A lone tryptophan sits on the strands of the target, a cold shock domain (CSD) protein, beside a tyrosine and two phenylalanines. Charged residues border this aromatic face, and the binder designed against it is a nanobody.

Target sequence: MDERETGVVKWFNDKKGYGFISRESGEDVFVHYTSIAGEGFRSLAEGERVEFTIKQDHKGQAAVDVRKL

Starting nanobody: QGQLVESGGGLVQPGGSLRLSCADAGDFFDSPPMAWYRQAPGKERELVARIVGESRTPYADFVKGRFTISRDNAKSTLYLQMNSLKPEDTAMYYCARQEPTDAGFLYTYWGQGTRVTVSA

This is the structural model for those sequences.
Amino acid sequence: MDERETGVVKWFNDKKGYGFISRESGEDVFVHYTSIAGEGFRSLAEGERVEFTIKQDHKGQAAVDVRKL
Amino acid sequence: QGQLVESGGGLVQPGGSLRLSCADAGDFFDSPPMAWYRQAPGKERELVARIVGESRTPYADFVKGRFTISRDNAKSTLYLQMNSLKPEDTAMYYCARQEPTDAGFLYTYWGQGTRVTVSA
Repeated sequence: MDERETGVVKWFNDKKGYGFISRESGEDVFVHYTSIAGEGFRSLAEGERVEFTIKQDHKGQAAVDVRKL
Repeated sequence: QGQLVESGGGLVQPGGSLRLSCADAGDFFDSPPMAWYRQAPGKERELVARIVGESRTPYADFVKGRFTISRDNAKSTLYLQMNSLKPEDTAMYYCARQEPTDAGFLYTYWGQGTRVTVSA
């Protein structure tokens, strides 16, 4: 089972389609708009609480399956 | 593709200041995210500050207003002004150029680092 974290959207740029989420500990994690769960316009708002899974590979970390709380 | 070259590190007394520079042989076309990271011996590399576009400069909590990140797009240079330095700021400081990809990853290109030592 994938571990879920909660965090707060630090900022998100609708034009560029990405942003960063503050974690309870550790470095802010990158989020691409395609990793935001749901239908329609995929965007996040600064200060919004979210739930997500960390995906790690040799290139770095990213938040995936990001859901608004 | 650019090559990142840091400079401005050195030995400084507590309470002192340093300004780090990072020259990018490439240009800042499309205003990519850029950042300063640091790594002290025996510790994990940690984000100090990131600049995204002209209007957002997220800082790590431990900075507490002591450091200022900025960039000069005309000179393709990233800066970190460090004031009120403390011994715990001793670390190798790295410039990073970060490139978001359509695959959902953030690729990071690192400089070689410049050493900052804060001691009485």

All structures and binding outcomes here are computer predictions, not measurements. Each design adds one mutation to the baseline, the best nanobody so far. Residues are numbered sequentially along each chain, not by an antibody scheme.

What does asparagine in place of Pro100 do in the binder's CDR3 loop?

Result: It is expected to hurt. A rigid ring gives way to a polar amide, but neither this design nor the start can be placed reliably on the target, so contacts offer no explanation.

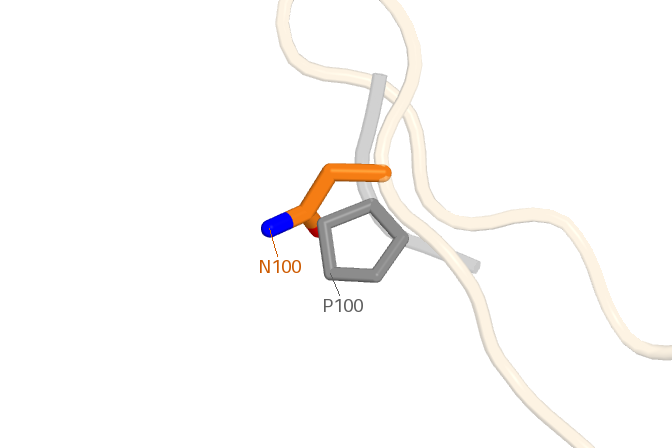
Asparagine (orange) in place of Pro100 (gray), with the binders overlaid; target residues, blue in other close-ups, are too distant to appear. The close-ups each come from a single predicted structure, whose polar contacts are dashed; the text counts only contacts that most of the models share.

How does tryptophan in place of Asp30 fare in CDR1?

Result: The calculation disfavors it. With either the small acid or the large aromatic ring, the binding arrangement is uncertain, and so is the cause.

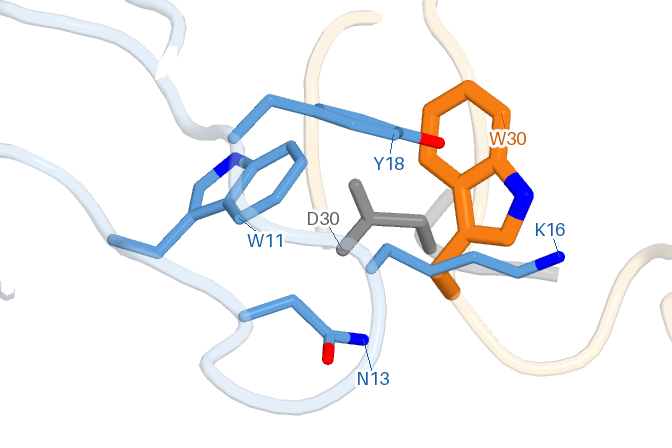
Tryptophan in place of Asp30, overlaid, with target Trp11, Asn13, Lys16 and Tyr18.

What about lysine in place of Arg50, in CDR2?

Result: This mutation is predicted to be deleterious. The positive charge is preserved, but neither version docks convincingly enough to compare contacts. The start remains the baseline.

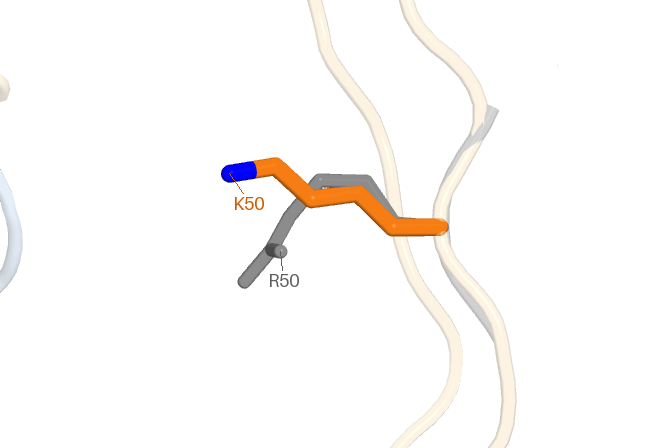
Lysine in place of Arg50, overlaid, with no target residue near enough to show.

What follows from threonine in place of Pro58, in CDR2?

Result: It is expected to help. The nanobody now takes up a credible position, with Thr58 resting against target Lys10. That contact may contribute, as may freeing the backbone from proline's ring. This design becomes the baseline.

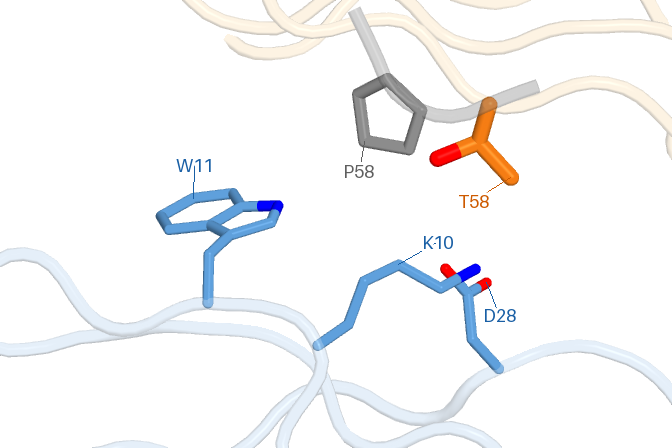
Threonine in place of Pro58, with target Lys10, Trp11 and Asp28.

How does CDR3 respond to methionine in place of Gly104?

Result: Affinity is expected to fall sharply. Glycine only grazes target Phe30, His32 and Ala62, and with methionine the nanobody has no dependable placement. There is probably too little room for a long side chain.

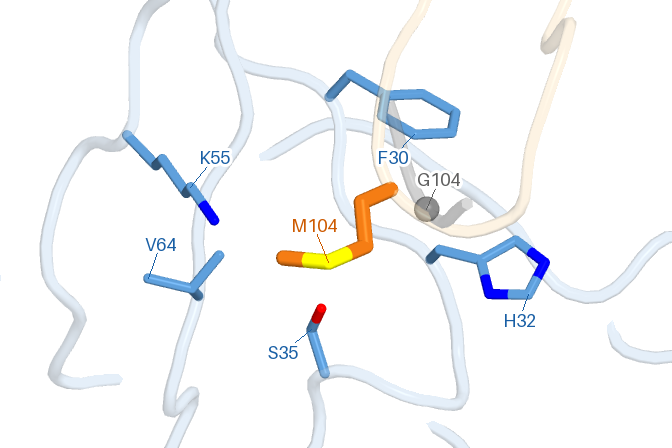
Methionine in place of Gly104, with target Phe30, His32, Ser35, Lys55 and Val64.

What is the effect of aspartate in place of Pro32, in CDR1?

Result: The calculation favors it. Neither residue keeps a consistent contact with the target, so the interface does not explain the gain; a change in loop shape or charge is possible. Asp32 joins Thr58 in the baseline.

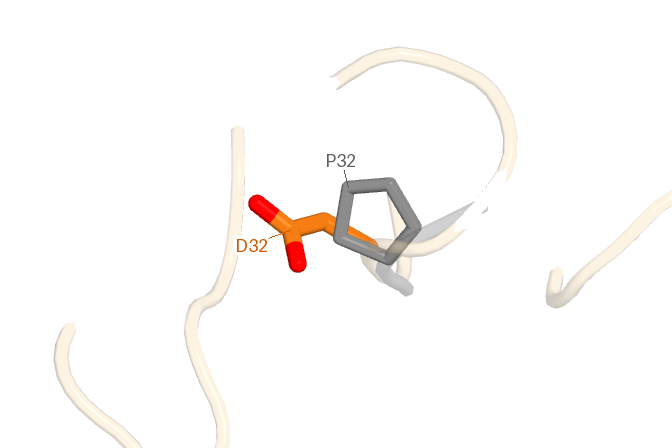
Aspartate in place of Pro32, with no target residue within drawing distance.

What happens with leucine in place of Phe105, in CDR3?

Result: The mutation is predicted to be neutral. Phenylalanine lies against target Lys55, Gln56, Gln61 and Ala62, and leucine covers nearly the same patch, exchanging target Gln56 for Gly60. Hydrophobic bulk seems sufficient here, with or without a ring. The baseline keeps Phe105.

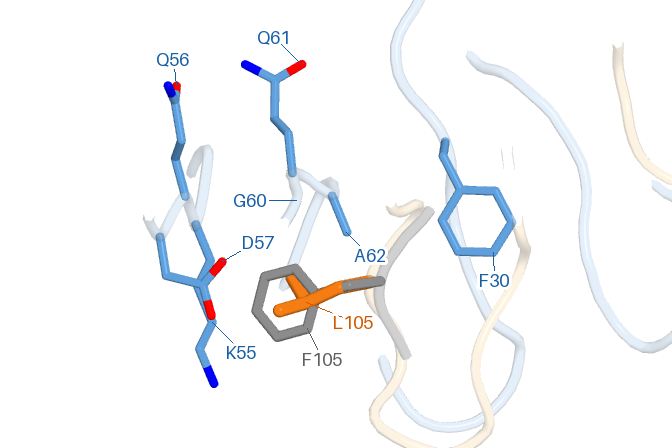
Leucine in place of Phe105, with target residues including Lys55, Gln56, Gly60, Gln61 and Ala62.

How does glutamate in place of Tyr107 play out in CDR3?

Result: It is expected to hurt badly. Tyrosine leans on target Lys59, which glutamate hardly reaches despite its opposite charge. Binder Leu106 also loses its backbone hydrogen bond to target Gln61, suggesting that the loop has shifted. New packing between binder Pro33 and target Tyr18 does not compensate.

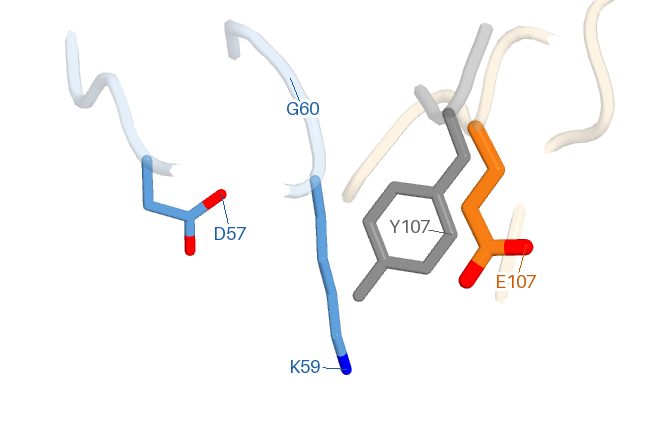
Glutamate in place of Tyr107, with target Asp57, Lys59 and Gly60.

What does tyrosine in place of Pro33 do in CDR1?

Result: The calculation strongly disfavors it. Proline just brushes target Tyr18, whereas the tyrosine design finds no reliable fit. Its large, rigid ring may be more than the space can hold.

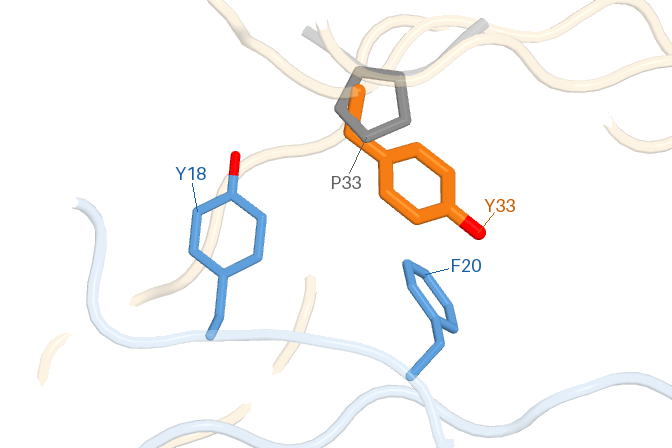
Tyrosine in place of Pro33, with target Tyr18 and Phe20.

How does asparagine in place of Thr58 compare, back in CDR2?

Result: It is expected to reduce affinity. In the current baseline, threonine only skims target Lys10 and Asp28, while asparagine forms a hydrogen bond to that aspartate. The contacts do not account for the decline, a reminder that an added hydrogen bond need not improve a design.

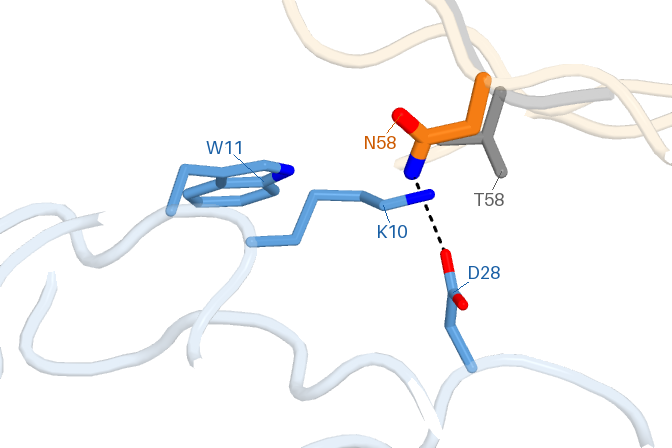
Asparagine in place of Thr58, with target Lys10, Trp11 and Asp28.

What comes of tyrosine in place of Pro100, in CDR3?

Result: This is predicted to be highly deleterious. In the baseline, proline nestles against target Tyr18 and Phe30; with tyrosine, the docking becomes uncertain. Asparagine is also disfavored here, in the starting design, so proline's compact shape or its hold on the loop may be what counts.

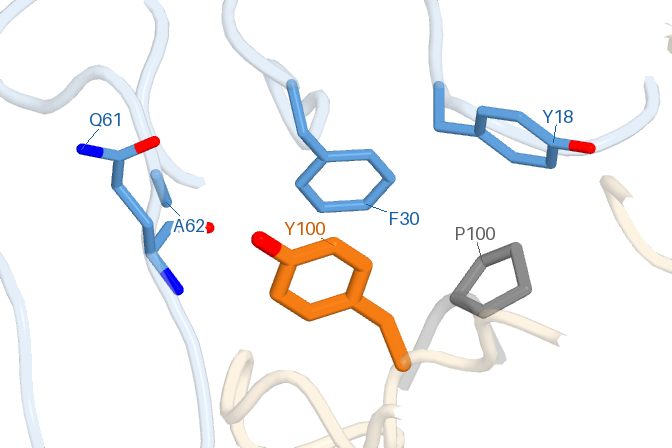
Tyrosine in place of Pro100, overlaid on the baseline, with target Tyr18, Phe30, Gln61 and Ala62.

How does histidine in place of Val52 fare in CDR2?

Result: A large loss of affinity is expected. Valine sits against target Trp11. Histidine keeps that contact, reaches target Tyr18 and Phe20, and hydrogen bonds to the tyrosine, while binder Thr58 settles onto target Lys10. These extra contacts leave the loss unexplained, though burying a polar ring among aromatics could be costly.

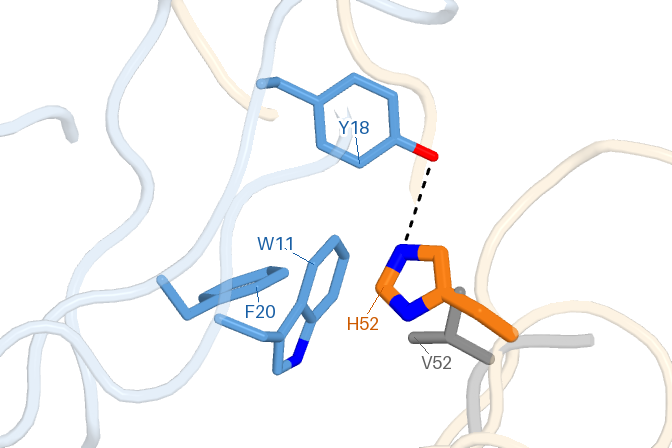
Histidine in place of Val52, with target Trp11, Tyr18 and Phe20.

What is the effect of glycine in place of Arg50, also in CDR2?

Result: It is heavily disfavored by the calculation. Arginine lies across target Phe20 and forms a salt bridge with target Glu27. Glycine has no side chain for either role, and the design lacks a well-defined binding position.

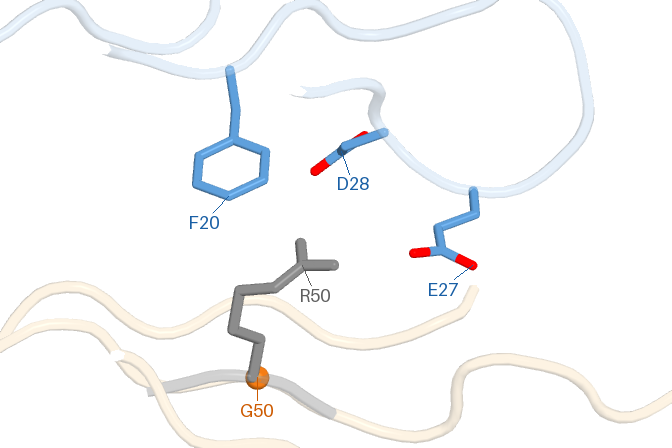
Glycine in place of Arg50, overlaid on the baseline, with target Phe20, Glu27 and Asp28.

What happens in CDR3 with serine in place of Leu106?

Result: The mutation is expected to hurt greatly. Leucine presses on target Phe20 and Phe30, and its backbone hydrogen bonds to that of target Gln61. Small, polar serine presumably cannot cover the two rings, and no trustworthy complex emerges.

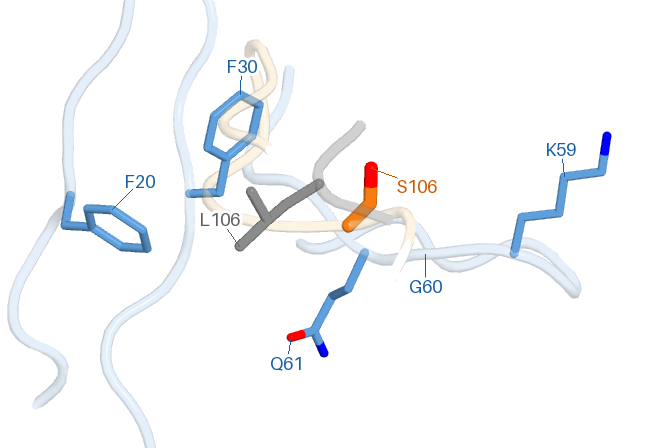
Serine in place of Leu106, overlaid on the baseline, with target Phe20, Phe30, Lys59, Gly60 and Gln61.

And what about glutamine in place of Leu106?

Result: It too is predicted to be strongly deleterious, again without a reliable placement. Glutamine is closer to leucine in size but ends in a polar amide. Together with serine, it suggests that target Phe20 and Phe30 need a hydrophobic partner.

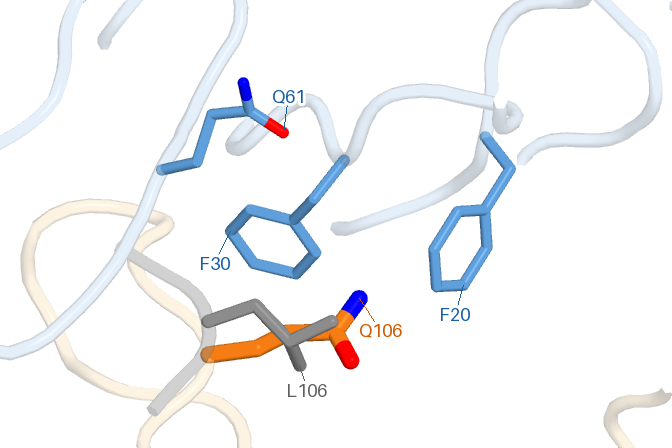
Glutamine in place of Leu106, overlaid on the baseline, with target Phe20, Phe30 and Gln61.

What does asparagine in place of Tyr107 do, one position along?

Result: The calculation disfavors it. Like tyrosine, asparagine rests on target Lys59, and binder Thr58 gains packing against target Lys10. As with glutamate, however, the backbone bond between binder Leu106 and target Gln61 disappears. Tyrosine may therefore help hold its neighbor in line.

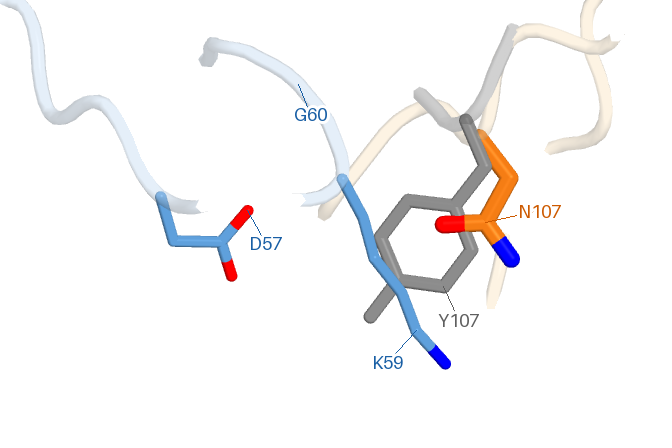
Asparagine in place of Tyr107, with target Asp57, Lys59 and Gly60.

How does arginine in place of Gly104 play out in CDR3?

Result: It is expected to reduce affinity steeply. Glycine's light contact with target Phe30, His32 and Ala62 gives way to an unsettled complex. Since uncharged methionine behaves alike, crowding or the loss of glycine's backbone freedom is a likelier cause than charge.

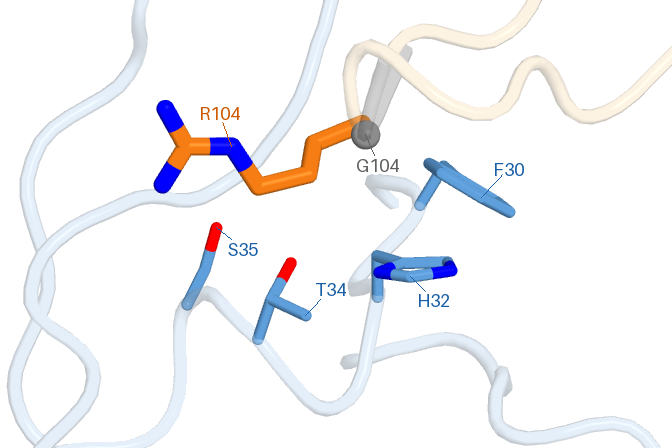
Arginine in place of Gly104, with target Phe30, His32, Thr34 and Ser35.

What follows from leucine in place of Arg50, in CDR2?

Result: The predicted effect is severely deleterious, and the design cannot be docked with confidence. Leucine could in principle cover target Phe20, but it cannot replace the salt bridge to target Glu27. With glycine and lysine also disfavored, the latter in the uncertain starting complex, arginine's reach and flat charged tip may both matter.

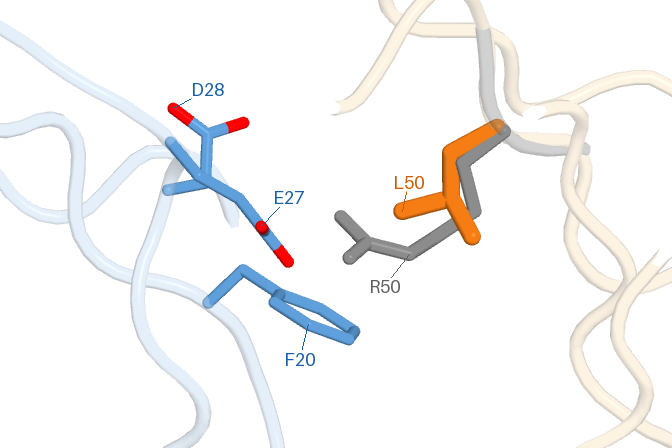
Leucine in place of Arg50, overlaid on the baseline, with target Phe20, Glu27 and Asp28.

How does isoleucine in place of Pro33 fare in CDR1?

Result: It is expected to enhance affinity greatly. Where proline scarcely meets target Tyr18, isoleucine fits against both target Tyr18 and Phe20. Next door, binder Asp32 gains a salt bridge to target Lys16 and a hydrogen bond to target Tyr18. A branched aliphatic side chain seems to fill a space too tight for tyrosine, and may let the loop settle closer. This design becomes the baseline.

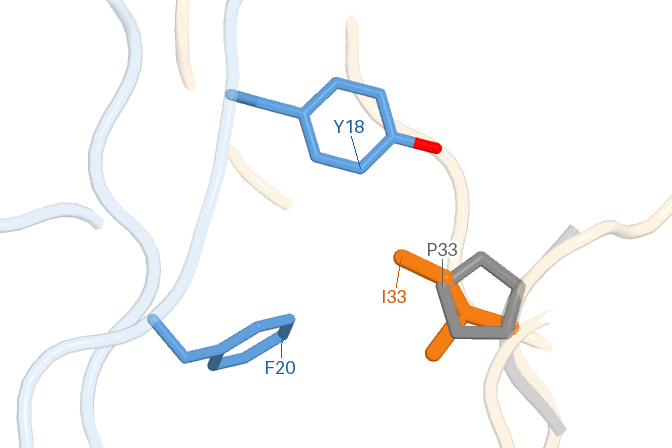
Isoleucine in place of Pro33, with target Tyr18 and Phe20.

The best design overall carries aspartate in place of Pro32, isoleucine in place of Pro33 and threonine in place of Pro58. The calculation favors it over the start by a wide margin, although confidence in its modelled interface is only moderate.

Final nanobody: QGQLVESGGGLVQPGGSLRLSCADAGDFFDSDIMAWYRQAPGKERELVARIVGESRTTYADFVKGRFTISRDNAKSTLYLQMNSLKPEDTAMYYCARQEPTDAGFLYTYWGQGTRVTVSA

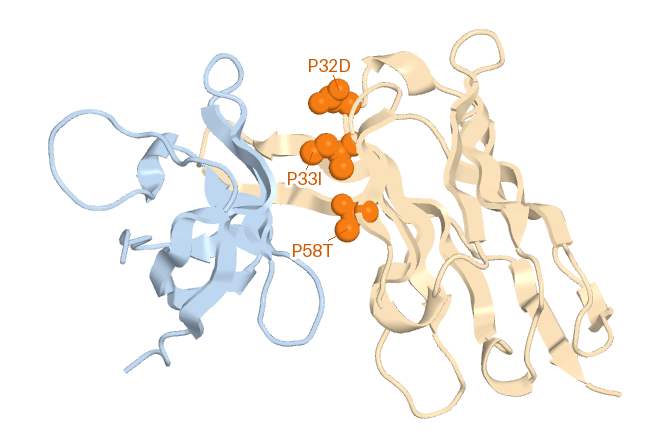
The whole final complex, with the target pale blue, the binder pale orange and the side chains that differ from the start as orange spheres.

For this target, the predictions favor compact hydrophobic side chains over the aromatic face. Binder Ile33 covers target Tyr18 and Phe20, binder Val52 meets target Trp11, binder Pro100 lies on target Tyr18 and Phe30, and binder Leu106 spans target Phe20 and Phe30. Around them, the model favors complementary charges: binder Arg50 with target Glu27 and, once Ile33 is present, binder Asp32 with target Lys16. The binder's framework residues Tyr37 and Leu47 also contact target Glu27, and its Arg56 rests on target Trp11, but no mutation tests them.

In CDR3, the predictions favor glycine at 104, phenylalanine or leucine at 105, and tyrosine at 107, which appears to support the backbone bond to target Gln61. At binder position 58, they prefer threonine to proline or asparagine, although it has no firm contact in the final complex. They argue against long side chains at 104, tyrosine at 33 or 100, polar substitutes at 52, 100 or 106, and giving up Arg50.